# Designing a minibinder against a bacteriophage protein

The target is a bacteriophage protein: MTALINDRNTRTRNGDQKEPPVAANARIFGGSLVAINAAGFAVPGSTAVGIAGCGCAEAHADNTGGAAGAIRVRVSVRPSQFTNSGATDAITLADIGKDCFIVDDQTVAKTDGAGTRSRAGRVFDVDADGVWVDFR

The starting binder is: GNFSNYKIDVDKAFDVIKDLLKEKPEYVLIIPKELDDGKVRELFFEAKPDETATVYTYTVESPDYYPNEDEPPESKEDVTFEEAKEILRNL

All structures and binding outcomes here are computed predictions, not measurements.

## Mutant 1

The first change is aspartate 64 to valine. In a binder loop, Asp64 forms a backbone hydrogen bond with target Ala24 and rests against target Phe41 and Ala68. In predicted binding, this is a step backward from the starting design. The mutant cannot be placed reliably on the target, perhaps because valine, which branches close to the backbone, crowds the loop.

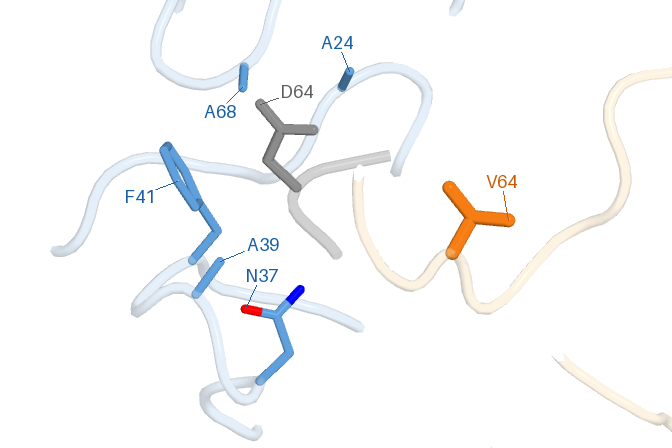
Aspartate 64 (gray) to valine (orange), overlaid on the earlier pose, with target Ala24, Phe41 and Ala68 in blue. In every panel, a dashed line is a polar contact in that particular model; the description keeps to bonds found in a majority of the models.

## Mutant 2

Next comes isoleucine 30 to leucine, in the binder's first strand. Ile30 pairs its backbone with those of target Thr47 and Val49 and lies against target Ala48. Following the change, modelled binding is essentially unaltered, so isoleucine stays. Leucine keeps the same contacts, as suits a similar side chain at a position that bonds through its backbone.

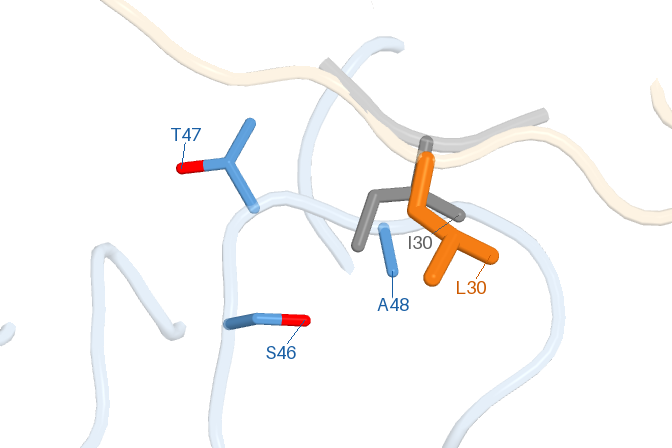
Isoleucine 30 to leucine, beside target Ser46, Thr47 and Ala48.

## Mutant 3

The binder's first helix receives lysine 12 to tryptophan. Lys12 only grazes target Ala114. One would expect this mutant to bind more weakly than the best design so far. No dependable complex emerges, and the large indole ring may be hard to accommodate at the edge of the interface.

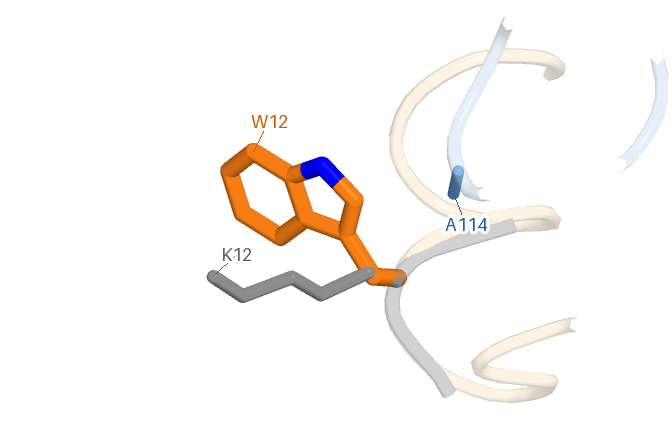
Lysine 12 to tryptophan, near target Ala114.

## Mutant 4

This mutant changes aspartate 9 to leucine, in a binder loop whose backbone hydrogen-bonds to that of target Ala114. Its affinity is estimated to be far lower than that of the best design so far. Its position on the target is uncertain. Leucine could in principle make the same backbone bond, so the side chain may matter indirectly, through the shape of the loop.

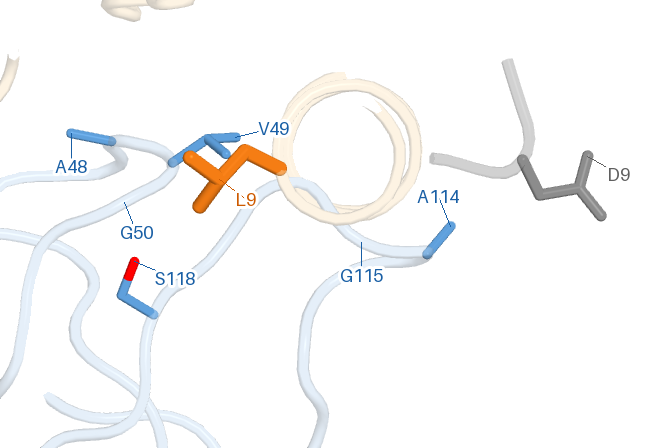
Aspartate 9 to leucine, overlaid on the earlier pose near target Val49, Ala114 and Gly115.

## Mutant 5

The change is tyrosine 66 to methionine. This binder loop residue makes backbone hydrogen bonds to target Ala24 and Asn25 and sits against target Ala26, Val43 and Pro44. The new sequence is predicted to bind about as tightly as before, and tyrosine is retained. Methionine only brushes target Ala24 and Asn25; the contacts do not explain why the loss costs so little.

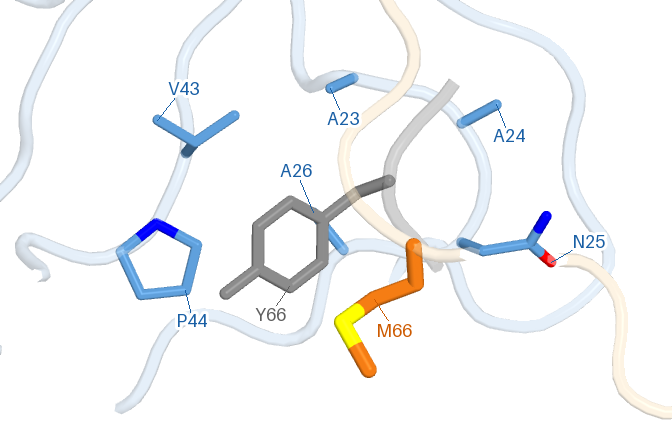
Tyrosine 66 to methionine, with target Ala24, Asn25, Ala26, Val43 and Pro44.

## Mutant 6

Proline 32 to isoleucine alters a binder strand residue that leans on target Val49. In computed binding, it is a setback from the best design so far. No clear binding arrangement is found. Both residues are nonpolar, which suggests that proline contributes through its compact shape or its restraint of the backbone.

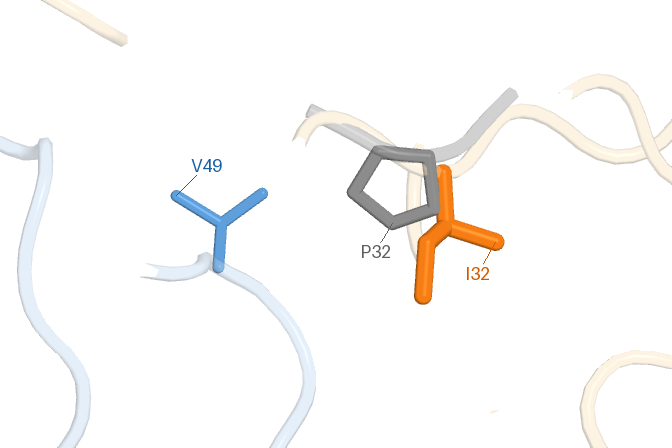
Proline 32 to isoleucine, beside target Val49.

## Mutant 7

Aspartate 9 to isoleucine returns to the binder loop that bonds to the backbone of target Ala114. After this change, predicted binding is greatly reduced. The complex is again poorly defined. With leucine and isoleucine faring alike, an aliphatic replacement on its own seems to suit this loop badly.

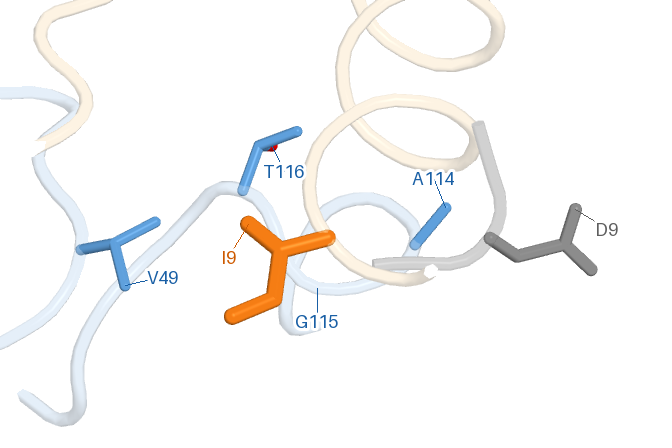
Aspartate 9 to isoleucine, overlaid on the earlier pose near target Val49, Ala114, Gly115 and Thr116.

## Mutant 8

Here the change is alanine 13 to leucine, in the binder's first helix. Ala13 lightly contacts target Gly113, Ala114 and Thr116. The mutant is expected to bind much more weakly than the best design so far. It finds no convincing fit, possibly because the helix needs a small side chain here to approach the target loop.

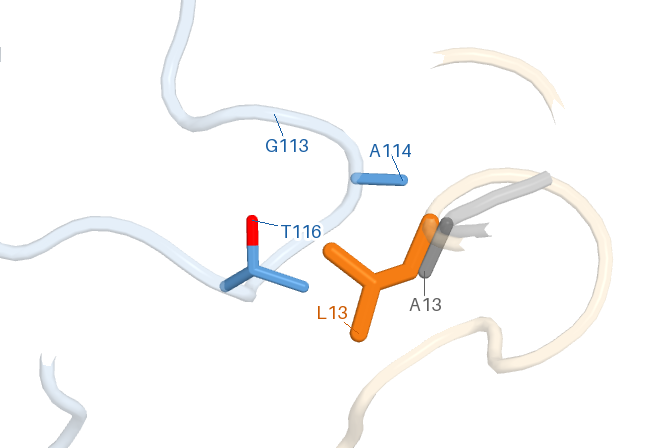
Alanine 13 to leucine, overlaid on the earlier pose beside target Gly113, Ala114 and Thr116.

## Mutant 9

Three binder changes arrive together: tyrosine 6 to methionine, aspartate 9 to tryptophan and leucine 20 to glutamine. In the loop, Tyr6 rests on target Val49 and Asp9 bonds to target Ala114; in the helix, Leu20 grazes target Arg117. Estimated affinity is close to that of the best design so far, and the changes are not kept.

Met6 has no lasting target contact. Trp9 hydrogen-bonds to the backbone of target Ala114 and covers target Gly115. Gln20 hydrogen-bonds to target Asp89 and Arg117, and binder Tyr27 gains a bond to target Thr116. Gains and losses may cancel. In this combination, at least, position 9 does not require aspartate.

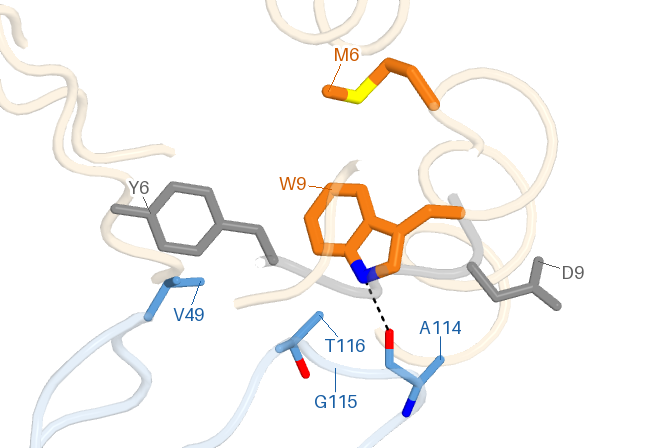
Aspartate 9 to tryptophan and tyrosine 6 to methionine, with target Val49, Ala114 and Gly115.

## Mutant 10

This mutant combines isoleucine 8 to asparagine, valine 28 to asparagine and leucine 29 to threonine. Binder loop residue Ile8 skims target Val49 and Ala114 through Thr116. On the binder strand, Val28 brushes target Thr47 and Leu29 presses against target Thr116. The sequence is predicted to bind far more loosely. It has no reliable placement. Making these hydrophobic residues polar may weaken the fold or the interface, but no single change can be blamed.

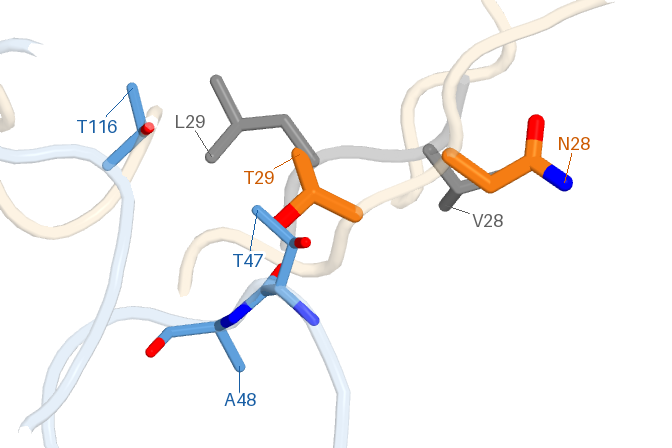
Leucine 29 to threonine and valine 28 to asparagine, overlaid on the earlier pose near target Thr47, Ala48 and Thr116.

## Mutant 11

Aspartate 64 to alanine revisits the binder loop residue that meets target Ala24, Phe41 and Ala68. In predicted binding, it is an improvement, and this mutant becomes the best design so far. Ala64 keeps the backbone bond to target Ala24 and the contact with Phe41, while losing that with Ala68. A methyl group plausibly suits the aromatic ring better than a charge does, without the branching of valine.

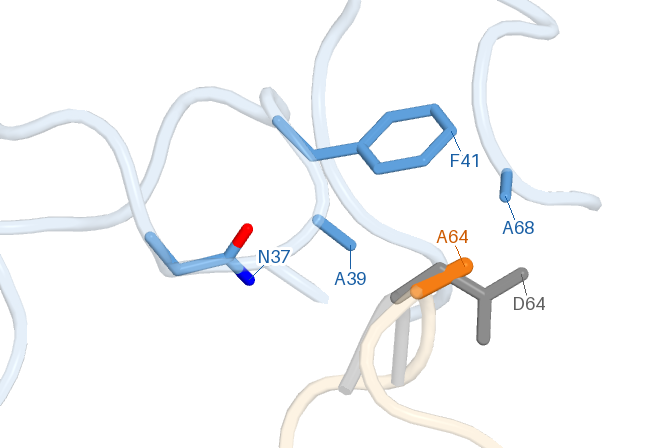
Aspartate 64 to alanine, with target Asn37, Ala39, Phe41 and Ala68.

## Mutant 12

With Ala64 in place, the binder's loops receive tyrosine 6 to phenylalanine, tyrosine 65 to lysine and asparagine 68 to glutamine. Tyr6 contacts target Val49, Tyr65 rests on target Ala24, and Asn68 touches and hydrogen-bonds to target Asn25. Following these changes, modelled binding falls sharply. No trustworthy complex results. Separate parts of the interface may be disturbed at once, though the individual effects cannot be untangled.

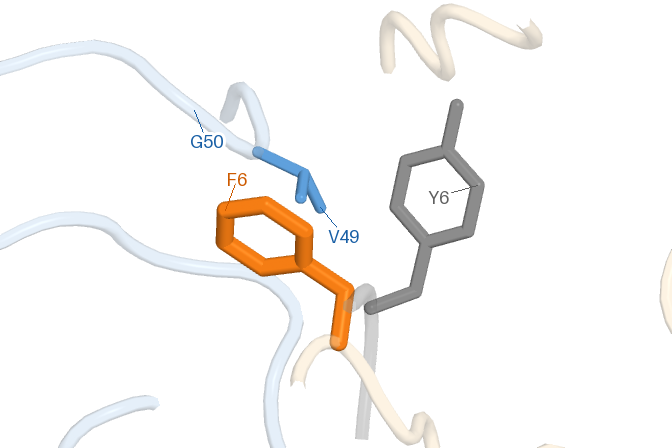
Tyrosine 6 to phenylalanine, near target Val49 and Gly50.

## Mutant 13

The change is proline 63 to glutamate. In its binder loop, Pro63 makes a backbone hydrogen bond to target Asn37 and lies against target Ala39. One would expect weaker binding than for the best design so far. Glu63 contacts target Phe41 instead, and target Ala24 loses its backbone bonds with binder Ala64 and Tyr66 and its contact with binder Tyr65. In this sequence, removing the rigid proline seems to let the loop shift.

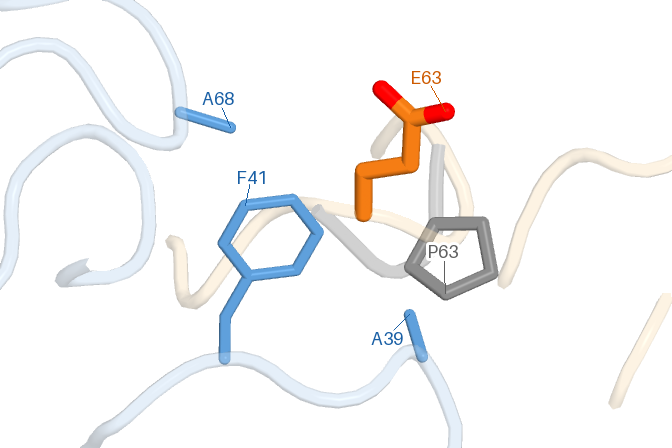
Proline 63 to glutamate, with target Ala39, Phe41 and Ala68.

## Mutant 14

Valine 16 to isoleucine enlarges a binder helix residue that sits on target Gly113. Affinity is estimated to be similar to that of the best design so far, so valine remains. Ile16 makes the same contact, and its extra carbon apparently finds nothing useful to add.

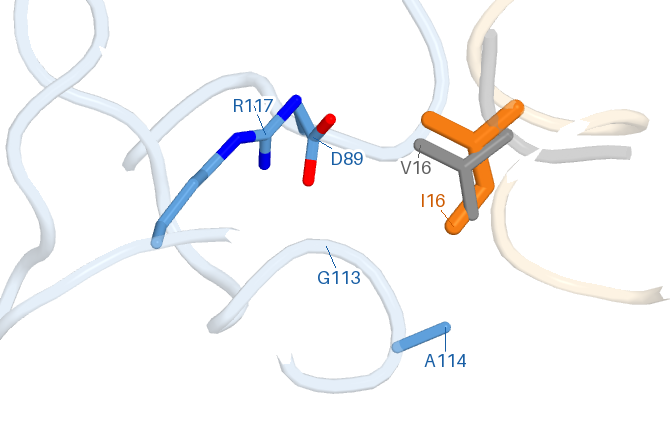
Valine 16 to isoleucine, near target Asp89, Gly113, Ala114 and Arg117.

## Mutant 15

Next is valine 28 to lysine, at a binder strand position in marginal contact with target Thr47. The lysine-containing sequence is predicted to bind more loosely. Lys28 keeps that faint contact, but neighbouring binder Tyr27 loses its hydrogen bonds to target Thr47 and Arg117. Valine favors strand geometry, so the lost bonds may be a symptom of a less well-supported strand.

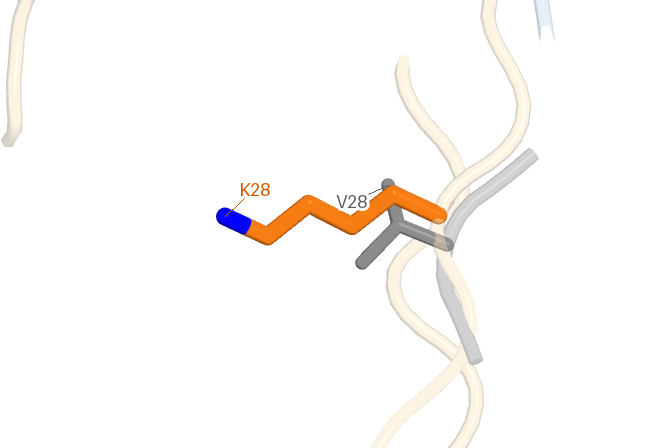
Valine 28 to lysine, with no target residue close enough to be drawn.

## Mutant 16

This mutant joins aspartate 9 to isoleucine with tyrosine 27 to glutamine and leucine 29 to tyrosine. Binder Asp9 bonds to the backbone of target Ala114. On the binder strand, Tyr27 hydrogen-bonds to target Thr47 and Arg117, Leu29 meets target Thr116, and both lie against Thr47. In computed binding, this is a large step backward. The binder cannot be positioned with confidence. Ile9 is very unfavorable alone and could account for the result, leaving the strand changes unjudged.

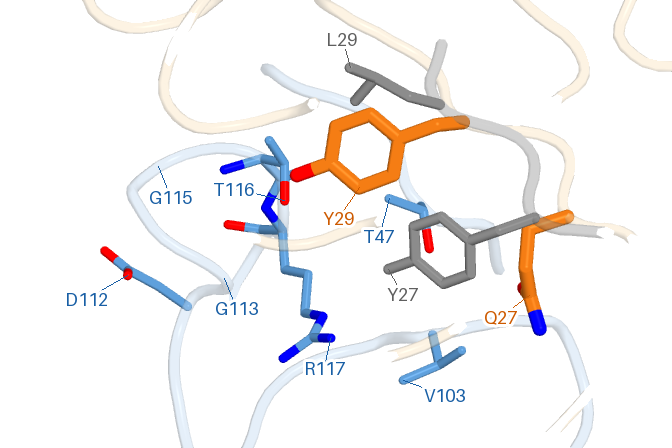
Tyrosine 27 to glutamine and leucine 29 to tyrosine, overlaid on the earlier pose near target Thr47, Thr116 and Arg117.

## Mutant 17

Isoleucine 30 to tyrosine alters the binder strand residue that pairs with target Thr47 and Val49 and touches target Ala48. After the change, predicted binding is reduced. Tyr30 preserves these contacts, but binder Tyr27 loses its bonds to target Thr47 and Arg117. Since leucine is tolerated here, the bulkier ring may be disturbing nearby side chains.

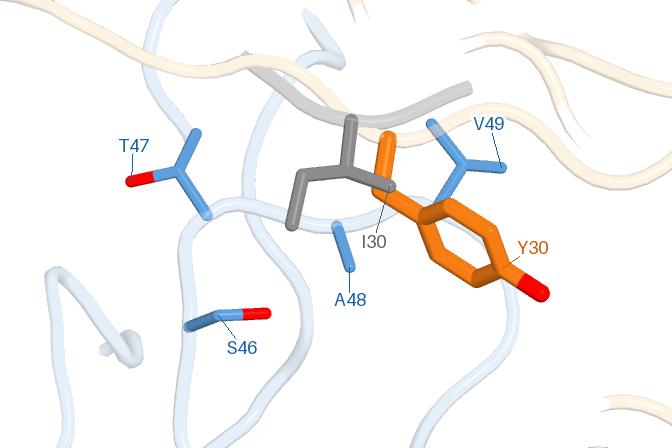
Isoleucine 30 to tyrosine, beside target Thr47, Ala48 and Val49.

## Mutant 18

The change is leucine 20 to valine, in the binder helix, where Leu20 just reaches target Asp89 and Arg117. This mutant is expected to bind more tightly, and Val20 joins Ala64 in the best design so far. Val20 only grazes target Arg117, and binder Tyr27 loses its hydrogen bond to target Thr47. The contacts do not explain the gain.

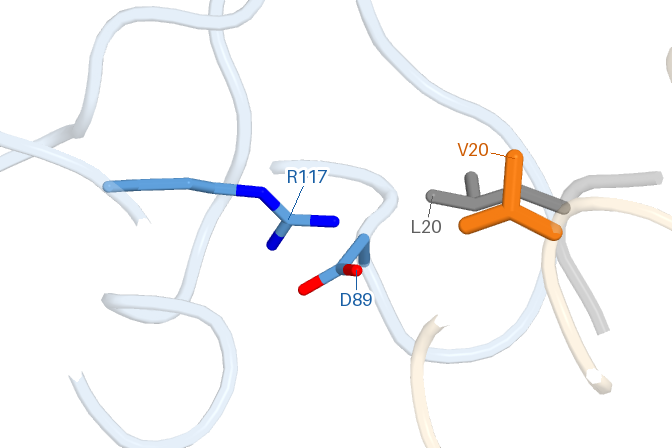
Leucine 20 to valine, near target Asp89 and Arg117.

## Mutant 19

The binder now receives tyrosine 27 to phenylalanine, glutamate 61 to aspartate and proline 63 to glutamate. On the strand, Tyr27 rests on target Thr47 and hydrogen-bonds to target Arg117. In the loop, Glu61 has no persistent target contact, while the Pro63 backbone bonds to target Asn37. Affinity is estimated to be higher than that of the best design so far, and all three changes are kept.

Phe27 stays against target Thr47 but lacks the hydroxyl needed for the bond to Arg117. Asp61 still makes no stable contact. Glu63 retains the backbone bond to target Asn37, and binder Tyr66 gains one to target Asn25. Glu63 is unfavorable in mutant 13, so its effect may depend on the surrounding sequence; no one change can be credited.

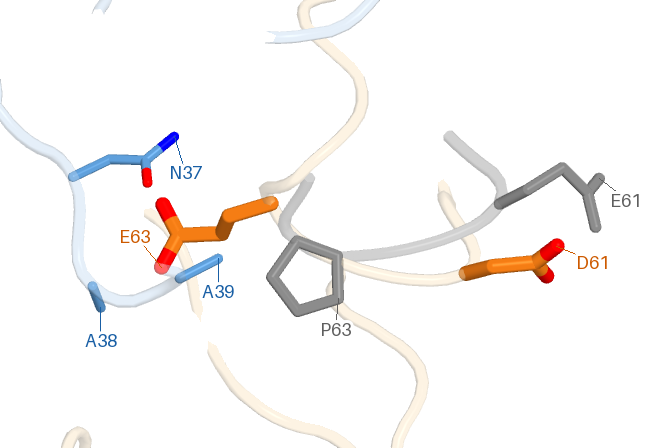
Proline 63 to glutamate and glutamate 61 to aspartate, with target Asn37, Ala38 and Ala39.

## The final design

The best design overall is mutant 19: GNFSNYKIDVDKAFDVIKDVLKEKPEFVLIIPKELDDGKVRELFFEAKPDETATVYTYTVDSEAYYPNEDEPPESKEDVTFEEAKEILRNL

It differs from the start in carrying Val20, Phe27, Asp61, Glu63 and Ala64. Its interface is modelled with confidence, and it is predicted to bind far better than the starting design.

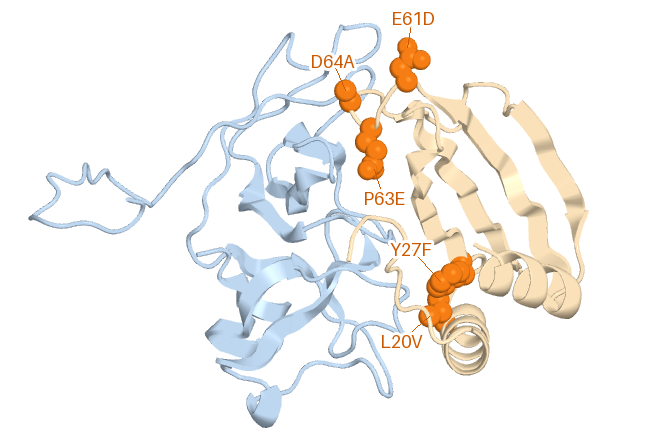
The final complex, with the target pale blue, the binder pale orange and side chains that differ from the start as orange spheres.

## What this target wants from a binder

The predictions favor a binder strand whose backbone pairs, at position 30, with target Thr47 and Val49. Isoleucine or leucine serves there, whereas tyrosine does less well. Largely nonpolar binder side chains surround this pairing: Tyr6, Ile8, Ile31 and Pro32 meet target Val49, while Phe27 and Leu29 meet target Thr47. Val28 and Pro32 appear worth keeping, but the hydroxyl at position 27 is dispensable in the final sequence.

Opposite the target loop from Gly113 to Arg117, the predictions favor a small residue at binder position 13, valine or isoleucine at 16 and valine over leucine at 20. Binder Asp9 supplies a backbone bond to target Ala114. Leucine or isoleucine at 9, tryptophan at 12 and leucine at 13 are disfavored, as is making positions 8, 28 and 29 polar together.

The binder loop from 63 to 66 holds target Ala24, Asn25 and Asn37 through backbone hydrogen bonds. Here the predictions favor alanine at 64, against target Phe41, over aspartate or valine, and accept tyrosine or methionine at 66. Glutamate at 63 is supported only alongside the other final changes. Across the interface, the favored designs preserve the backbone hydrogen bonds and use compact side chains where the two proteins come close.